User: What chemical problem does this periplasmic heavy metal sensor from a Deltaproteobacteria bacterium pose?

Target: MKAMKVLMVAILAGGMLSSPLLAQPPKEKRVRERIQMLRMWKLTEELDLTEKEAAELFPIFGKYEKKRAKLHHQRRRLLEKLRGLTQKGAPPERVNEVIRKLEANSRELSRMREEEWEEVKRVLTPDQQARYILFHERFARDMWRMIQKKRKKGKEWR

Starting minibinder: DDDDDDDKFMKAITKFFIIVIAIRRGIKKAEEQGVDPKIIKELKKELKKFILRQLDKILRKYGDDD

The predicted pose of the binder on its target:
Amino acid sequence: MKAMKVLMVAILAGGMLSSPLLAQPPKEKRVRERIQMLRMWKLTEELDLTEKEAAELFPIFGKYEKKRAKLHHQRRRLLEKLRGLTQKGAPPERVNEVIRKLEANSRELSRMREEEWEEVKRVLTPDQQARYILFHERFARDMWRMIQKKRKKGKEWR
Amino acid sequence: DDDDDDDKFMKAITKFFIIVIAIRRGIKKAEEQGVDPKIIKELKKELKKFILRQLDKILRKYGDDD
């Protein structure tokens, strides 16, 4: 987890020809912002978005990214707590309490994904909706390829 | 505090990509009107450079200070 986060951010920063001040290790928020910017760039191309569609769609992305960021922060705290409990050999009751909170967190993340999709559907044509779905099926793999490509070529974006 | 920075980030990135879309549409229209393919290639190259520069500026302004 830690090595992958550092690698992803270093590649993105290197691709932007950053100054020495950008060589510092970034926080998780900055990684999510870079991923969001890349997602928006690729969706603009993949969906052939009009100016009007982007103006309607991108605020939806921002709204739900903000909601998800809060849930991911909570999840990160719960995972750290769980890790601490397992290292100490804590009683099952304490472990189960954290697990239940993680389950509730997962359900809320799923609900946010469903709500975002419903709002996105209202902006896009059925053809764009299909391309949107297929894009997100591939997005994690495309990010992985981009990371590998930048390691070979240095610091440039495609 | 963090909400204000997130809102400013999203506004900046949204405004930026609206401009990018407008530029891409202009290049597409020029291509349809028969502008020299070499000129079209250079315009697309310059747009990519512009995108990379602007994304870096937005991230530096609104990104983490660490």

Advisor: Its helices mix greasy side chains with charged ones, so a binder must cover the former while accommodating the latter. Every structure and binding effect here is computed, not measured.

User: On the binder's second helix, I51 and L52 touch target W41, and L59 touches target E33, R34 and M37. Does I51->Y + L52->D + L59->R improve or worsen predicted binding?

Advisor: It worsens it, leaving no reliable pose. Charges at two greasy contacts may be costly, but the changes aren't separated.

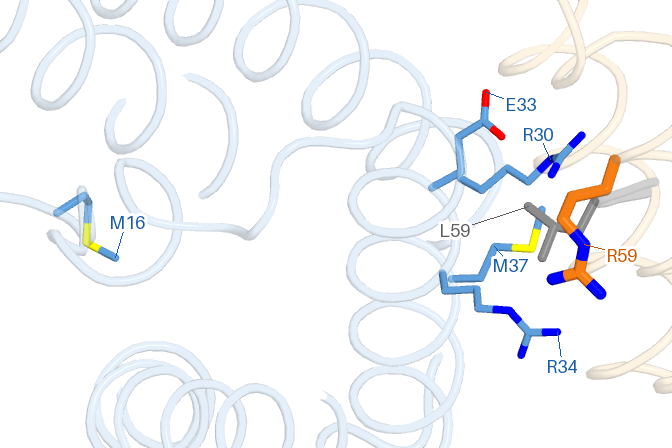
L59->R near target E33, R34 and M37, with old side chains gray, new ones orange and the target blue. The close-ups each come from a single predicted structure, whose polar contacts are dashed; the text counts only contacts that most of the models share.

User: Binder R25, on the first helix, forms a salt bridge with target E51. Say whether R25->L raises predicted binding.

Advisor: It doesn't; it lowers it, and placement becomes uncertain. Leucine cannot pair with glutamate, which suggests the bridge helps position the binder.

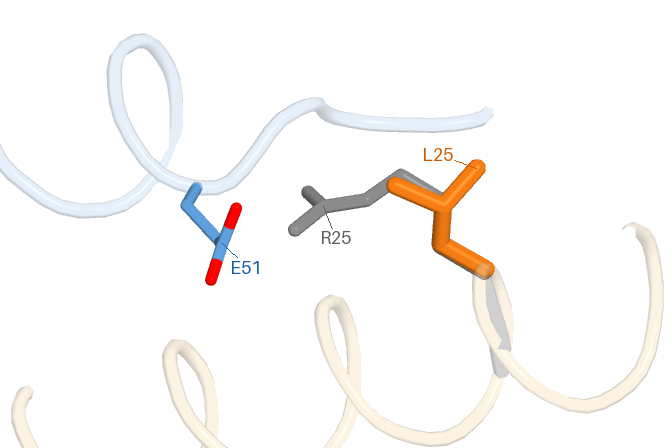
R25->L overlaid on the starting pose beside target E51.

User: Binder F17, mid-helix, lies against target M40, W41 and F58. Does F17->L strengthen or weaken the modelled complex?

Advisor: It strengthens it greatly, giving the new working design. The pose shifts, and leucine keeps those partners while adding target T44. A smaller, flexible side chain probably lets the helix settle better.

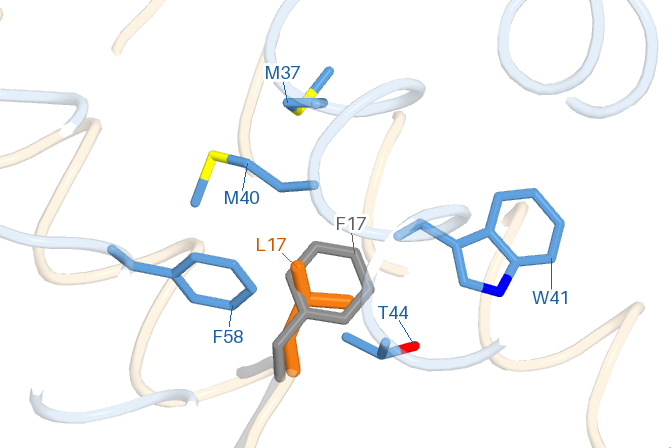
F17->L among target M40, W41, T44 and F58.

User: Binder D6 pairs with target K29 but sits near the like-charged E33; binder M10 touches target M40, F61 and G62. Can you tell me whether D6->I + M10->Y improves or worsens predicted binding?

Advisor: It improves it, and both changes stay. I6 rests on target E65 and K66, while Y10 adds target E65 and a hydrogen bond to Q36. Relieved repulsion and broader packing could both contribute.

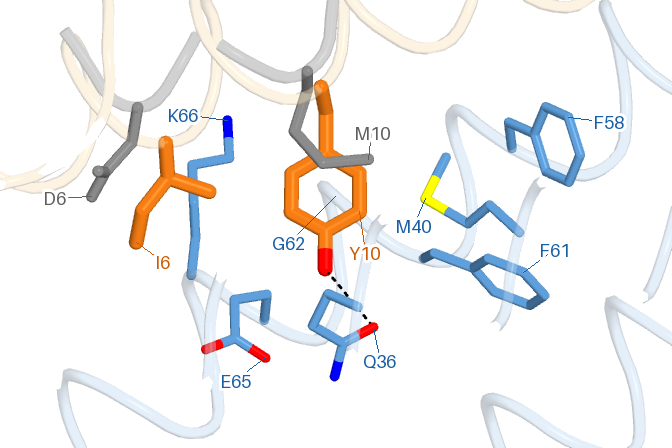
D6->I + M10->Y near target Q36, M40, E65 and K66.

User: Binder D3 and D7 form salt bridges with target K70 and K66, respectively. Say whether D3->Y + D7->W raises predicted binding.

Advisor: It doesn't; it lowers it. Y3 touches target K66, A69 and K70, and W7 meets G62 and K63. The rings apparently don't repay the lost bridges, even though binder D4 picks up target K66.

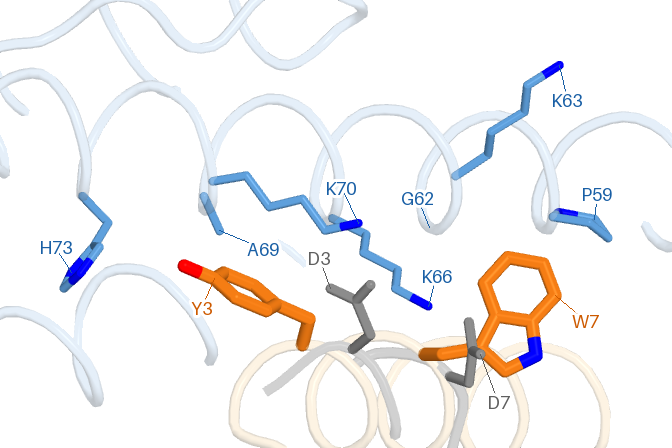
D3->Y + D7->W near target G62, K63, K66 and K70.

User: Binder I6 leans on target E65 and K66, and binder L55 on target M37. Does I6->V + L55->V strengthen or weaken the modelled complex?

Advisor: It weakens it sharply. Both valines keep those partners, but binder R24 loses target T44 and binder L52 loses target W41. Shorter side chains may loosen the whole fit.

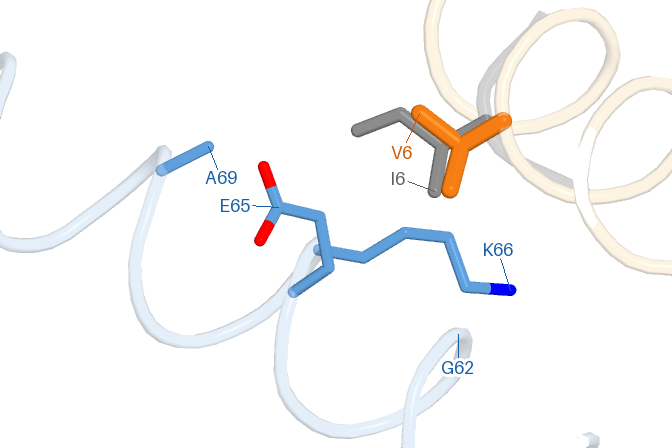
I6->V beside target E65 and K66.

User: Binder D2 has no lasting contact, K48 touches target W41, and L55 touches target M37. Does D2->E + K48->D + L55->F improve or worsen predicted binding?

Advisor: It improves it, and all three join the working design. E2 hydrogen-bonds to target H73, D48 still touches W41, and F55 spans target M37, L38 and W41. The ring plausibly covers more greasy surface, though its share isn't isolated.

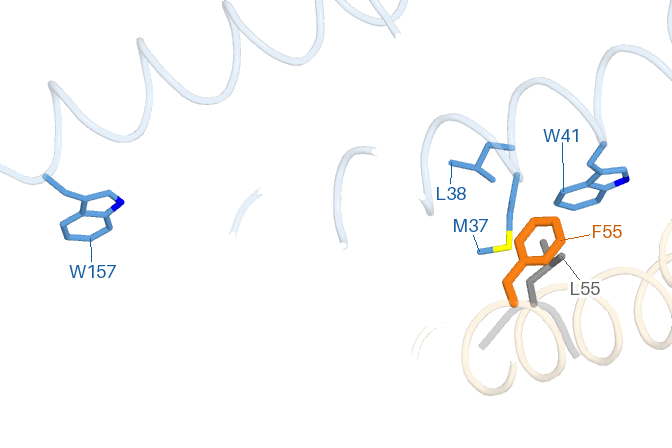
L55->F against target M37, L38 and W41.

User: Binder I6 contacts target E65 and K66, F9 contacts E33 and M37, and L17 contacts M40, W41, T44 and F58. Say whether I6->S + F9->R + L17->W raises predicted binding.

Advisor: It doesn't; it lowers it greatly, and no dependable pose emerges. Two greasy contacts turn polar, and tryptophan may crowd a spot where leucine beats phenylalanine.

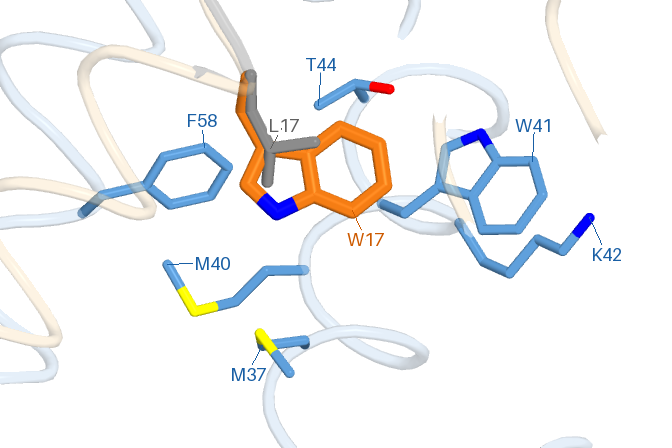
L17->W overlaid on the working design's pose near target M40, W41 and F58.

User: Binder F55 covers target M37, L38 and W41, while L59 meets target E33, R34 and M37. Does F55->T + L59->M strengthen or weaken the modelled complex?

Advisor: It weakens it substantially. M59 keeps its partners, but T55 retains only target M37, and binder D56 loses its bridge to target R34. Removing the ring is the likelier cause.

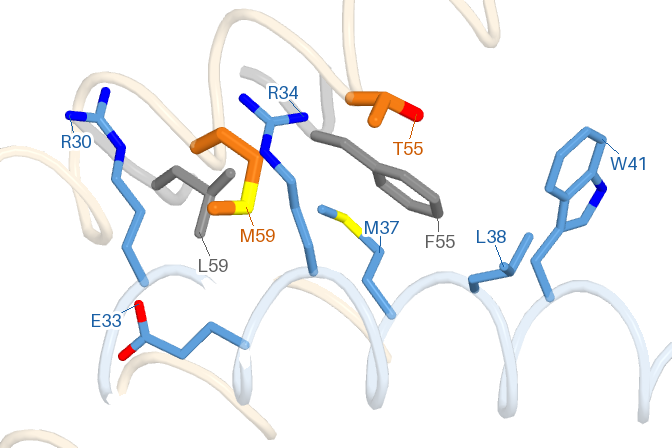
F55->T + L59->M near target R34, M37, L38 and W41.

User: Binder D3 pairs with target K70, A22 grazes target E51, and loop residue D64 pairs with target K29. Does D3->Y + A22->K + D64->Y improve or worsen predicted binding?

Advisor: Neither; it looks neutral, so the working design stands. Y3 lies along target K66, A69 and K70, K22 meets E51, and Y64 meets E33. New packing may offset the lost bridges and binder E2's lost hold on target H73.

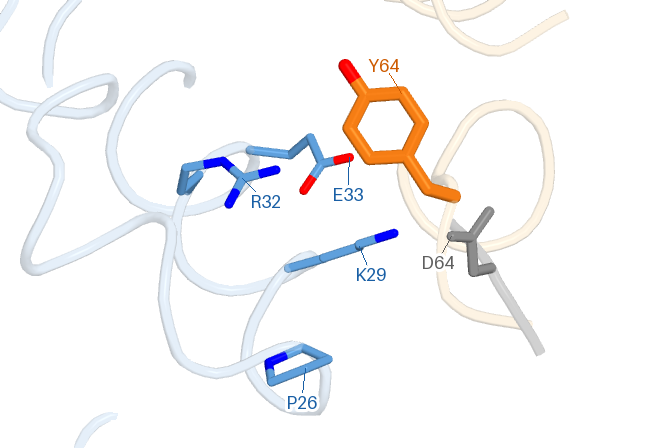
D64->Y near target K29 and E33.

User: Binder D3 touches target K66 and bridges to K70, while binder K28 and Y62 lack stable contacts. Say whether D3->H + K28->R + Y62->K raises predicted binding.

Advisor: It doesn't; it stays flat, so nothing carries forward. H3 keeps only K66, R28 pairs with the target's D48, and K62 pairs with target E33 but approaches positive K29. The electrostatic gains and losses may cancel.

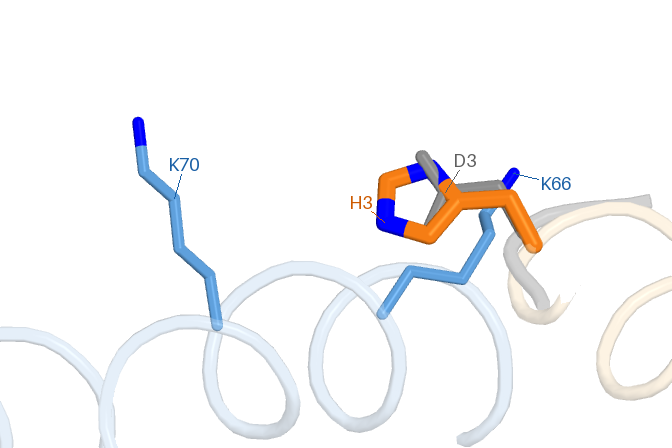
D3->H beside target K66 and K70.

User: Binder I51 touches target W41, and binder D64 bridges to target K29. Does I51->T + D64->A strengthen or weaken the modelled complex?

Advisor: It does neither, and the working design stays. T51 still meets W41, and A64 touches K29 while its backbone hydrogen-bonds to target E33. Both positions seem tolerant.

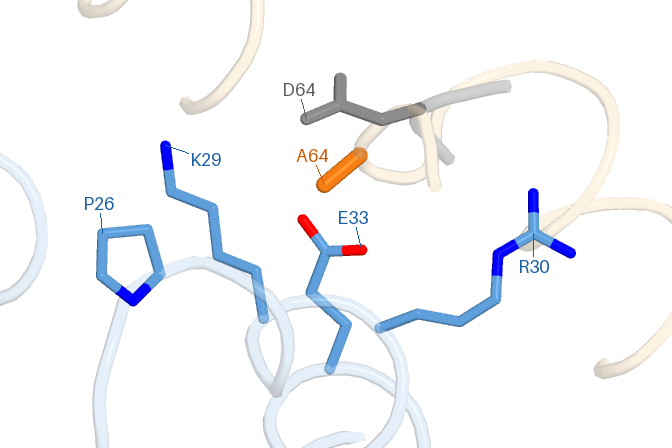
D64->A near target K29 and E33.

User: Binder I13 sits against target M37 and M40. Can you tell me whether I13->Q improves or worsens predicted binding?

Advisor: It worsens it. Glutamine keeps both partners and hydrogen-bonds to M37's backbone, but the pose shifts and the second helix loses contacts with target E33, R34 and W41. A polar amide probably suits these methionines poorly.

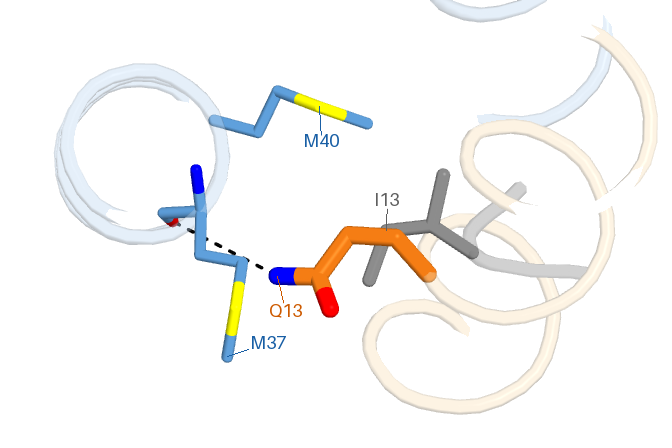
I13->Q beside target M37 and M40.

User: Binder Y10 contacts target M40, F61, G62 and E65. Say whether Y10->F raises predicted binding.

Advisor: It doesn't; binding is flat, so tyrosine stays. Phenylalanine keeps those partners and touches target Q36, suggesting the hydroxyl is dispensable.

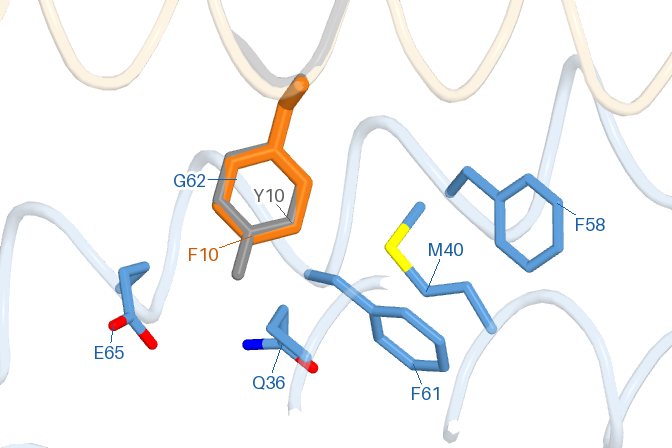
Y10->F among target Q36, M40, F61 and E65.

User: Binder E2 hydrogen-bonds to target H73, F9 lies on target E33 and M37, and Y10 sits as before. Does E2->Y + F9->V + Y10->F strengthen or weaken the modelled complex?

Advisor: It weakens it. Y2 leaves H73 and only brushes target P26 and K29, while V9 loses M37. Since Y10->F alone is neutral, those losses are the likelier explanation.

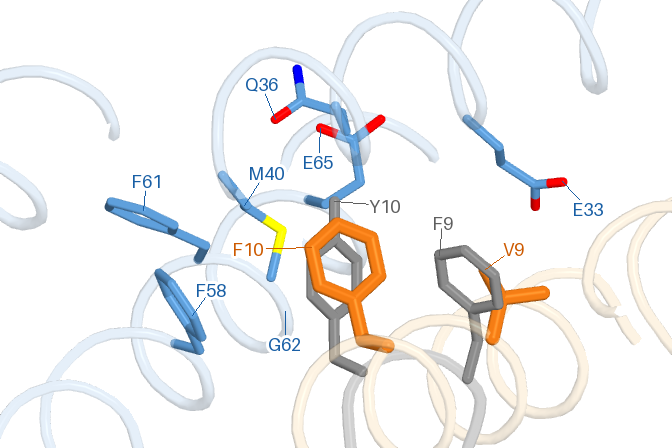
F9->V + Y10->F near target E33, Q36 and M40.

User: Binder L59 rests on target E33, R34 and M37. Does L59->G improve or worsen predicted binding?

Advisor: Neither; it looks neutral, and leucine stays. Glycine scarcely reaches E33 and M37, so this packing apparently contributes little.

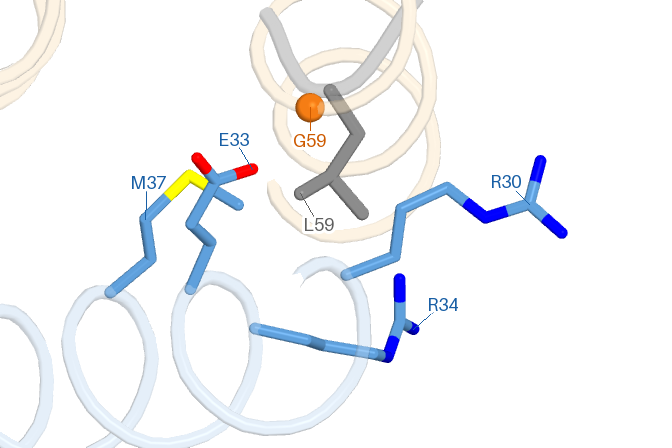
L59->G near target E33, R34 and M37.

User: Which design comes out best, and what does this target want?

Advisor: The best carries D2->E + D6->I + M10->Y + F17->L + K48->D + L55->F. It has a confidently modelled interface and is predicted to bind far better than the start.

Final sequence: DEDDDIDKFYKAITKFLIIVIAIRRGIKKAEEQGVDPKIIKELKKELDKFILRQFDKILRKYGDDD

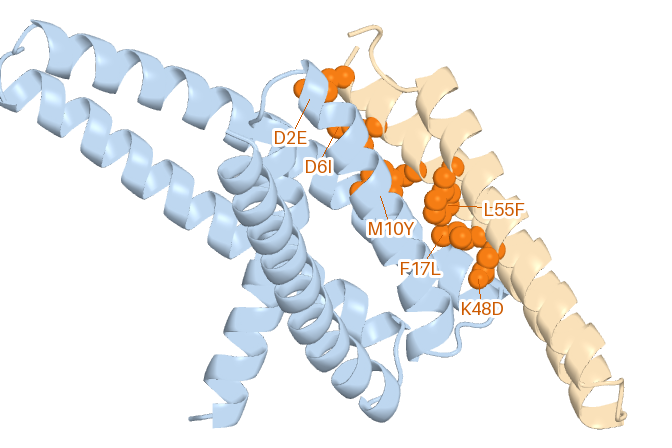
The final complex, with the target pale blue, the binder pale orange and changed side chains as orange spheres.

The predictions favor greasy side chains over target M37, M40, W41 and F58: leucine rather than an aromatic at binder position 17, and nonpolar isoleucine at 13. Either tyrosine or phenylalanine serves at 10. Combined changes also point to isoleucine at 6 and phenylalanine at 9 and 55.

Around that core, they favor binder R25 paired with target E51 and, less certainly, binder D7 with target K66 and binder E2 with target H73. Binder positions 3, 51, 59 and 64 look more forgiving. They disfavor making the core polar, shrinking the side chains at 6, 9 and 55, and giving up the salt bridge at 25.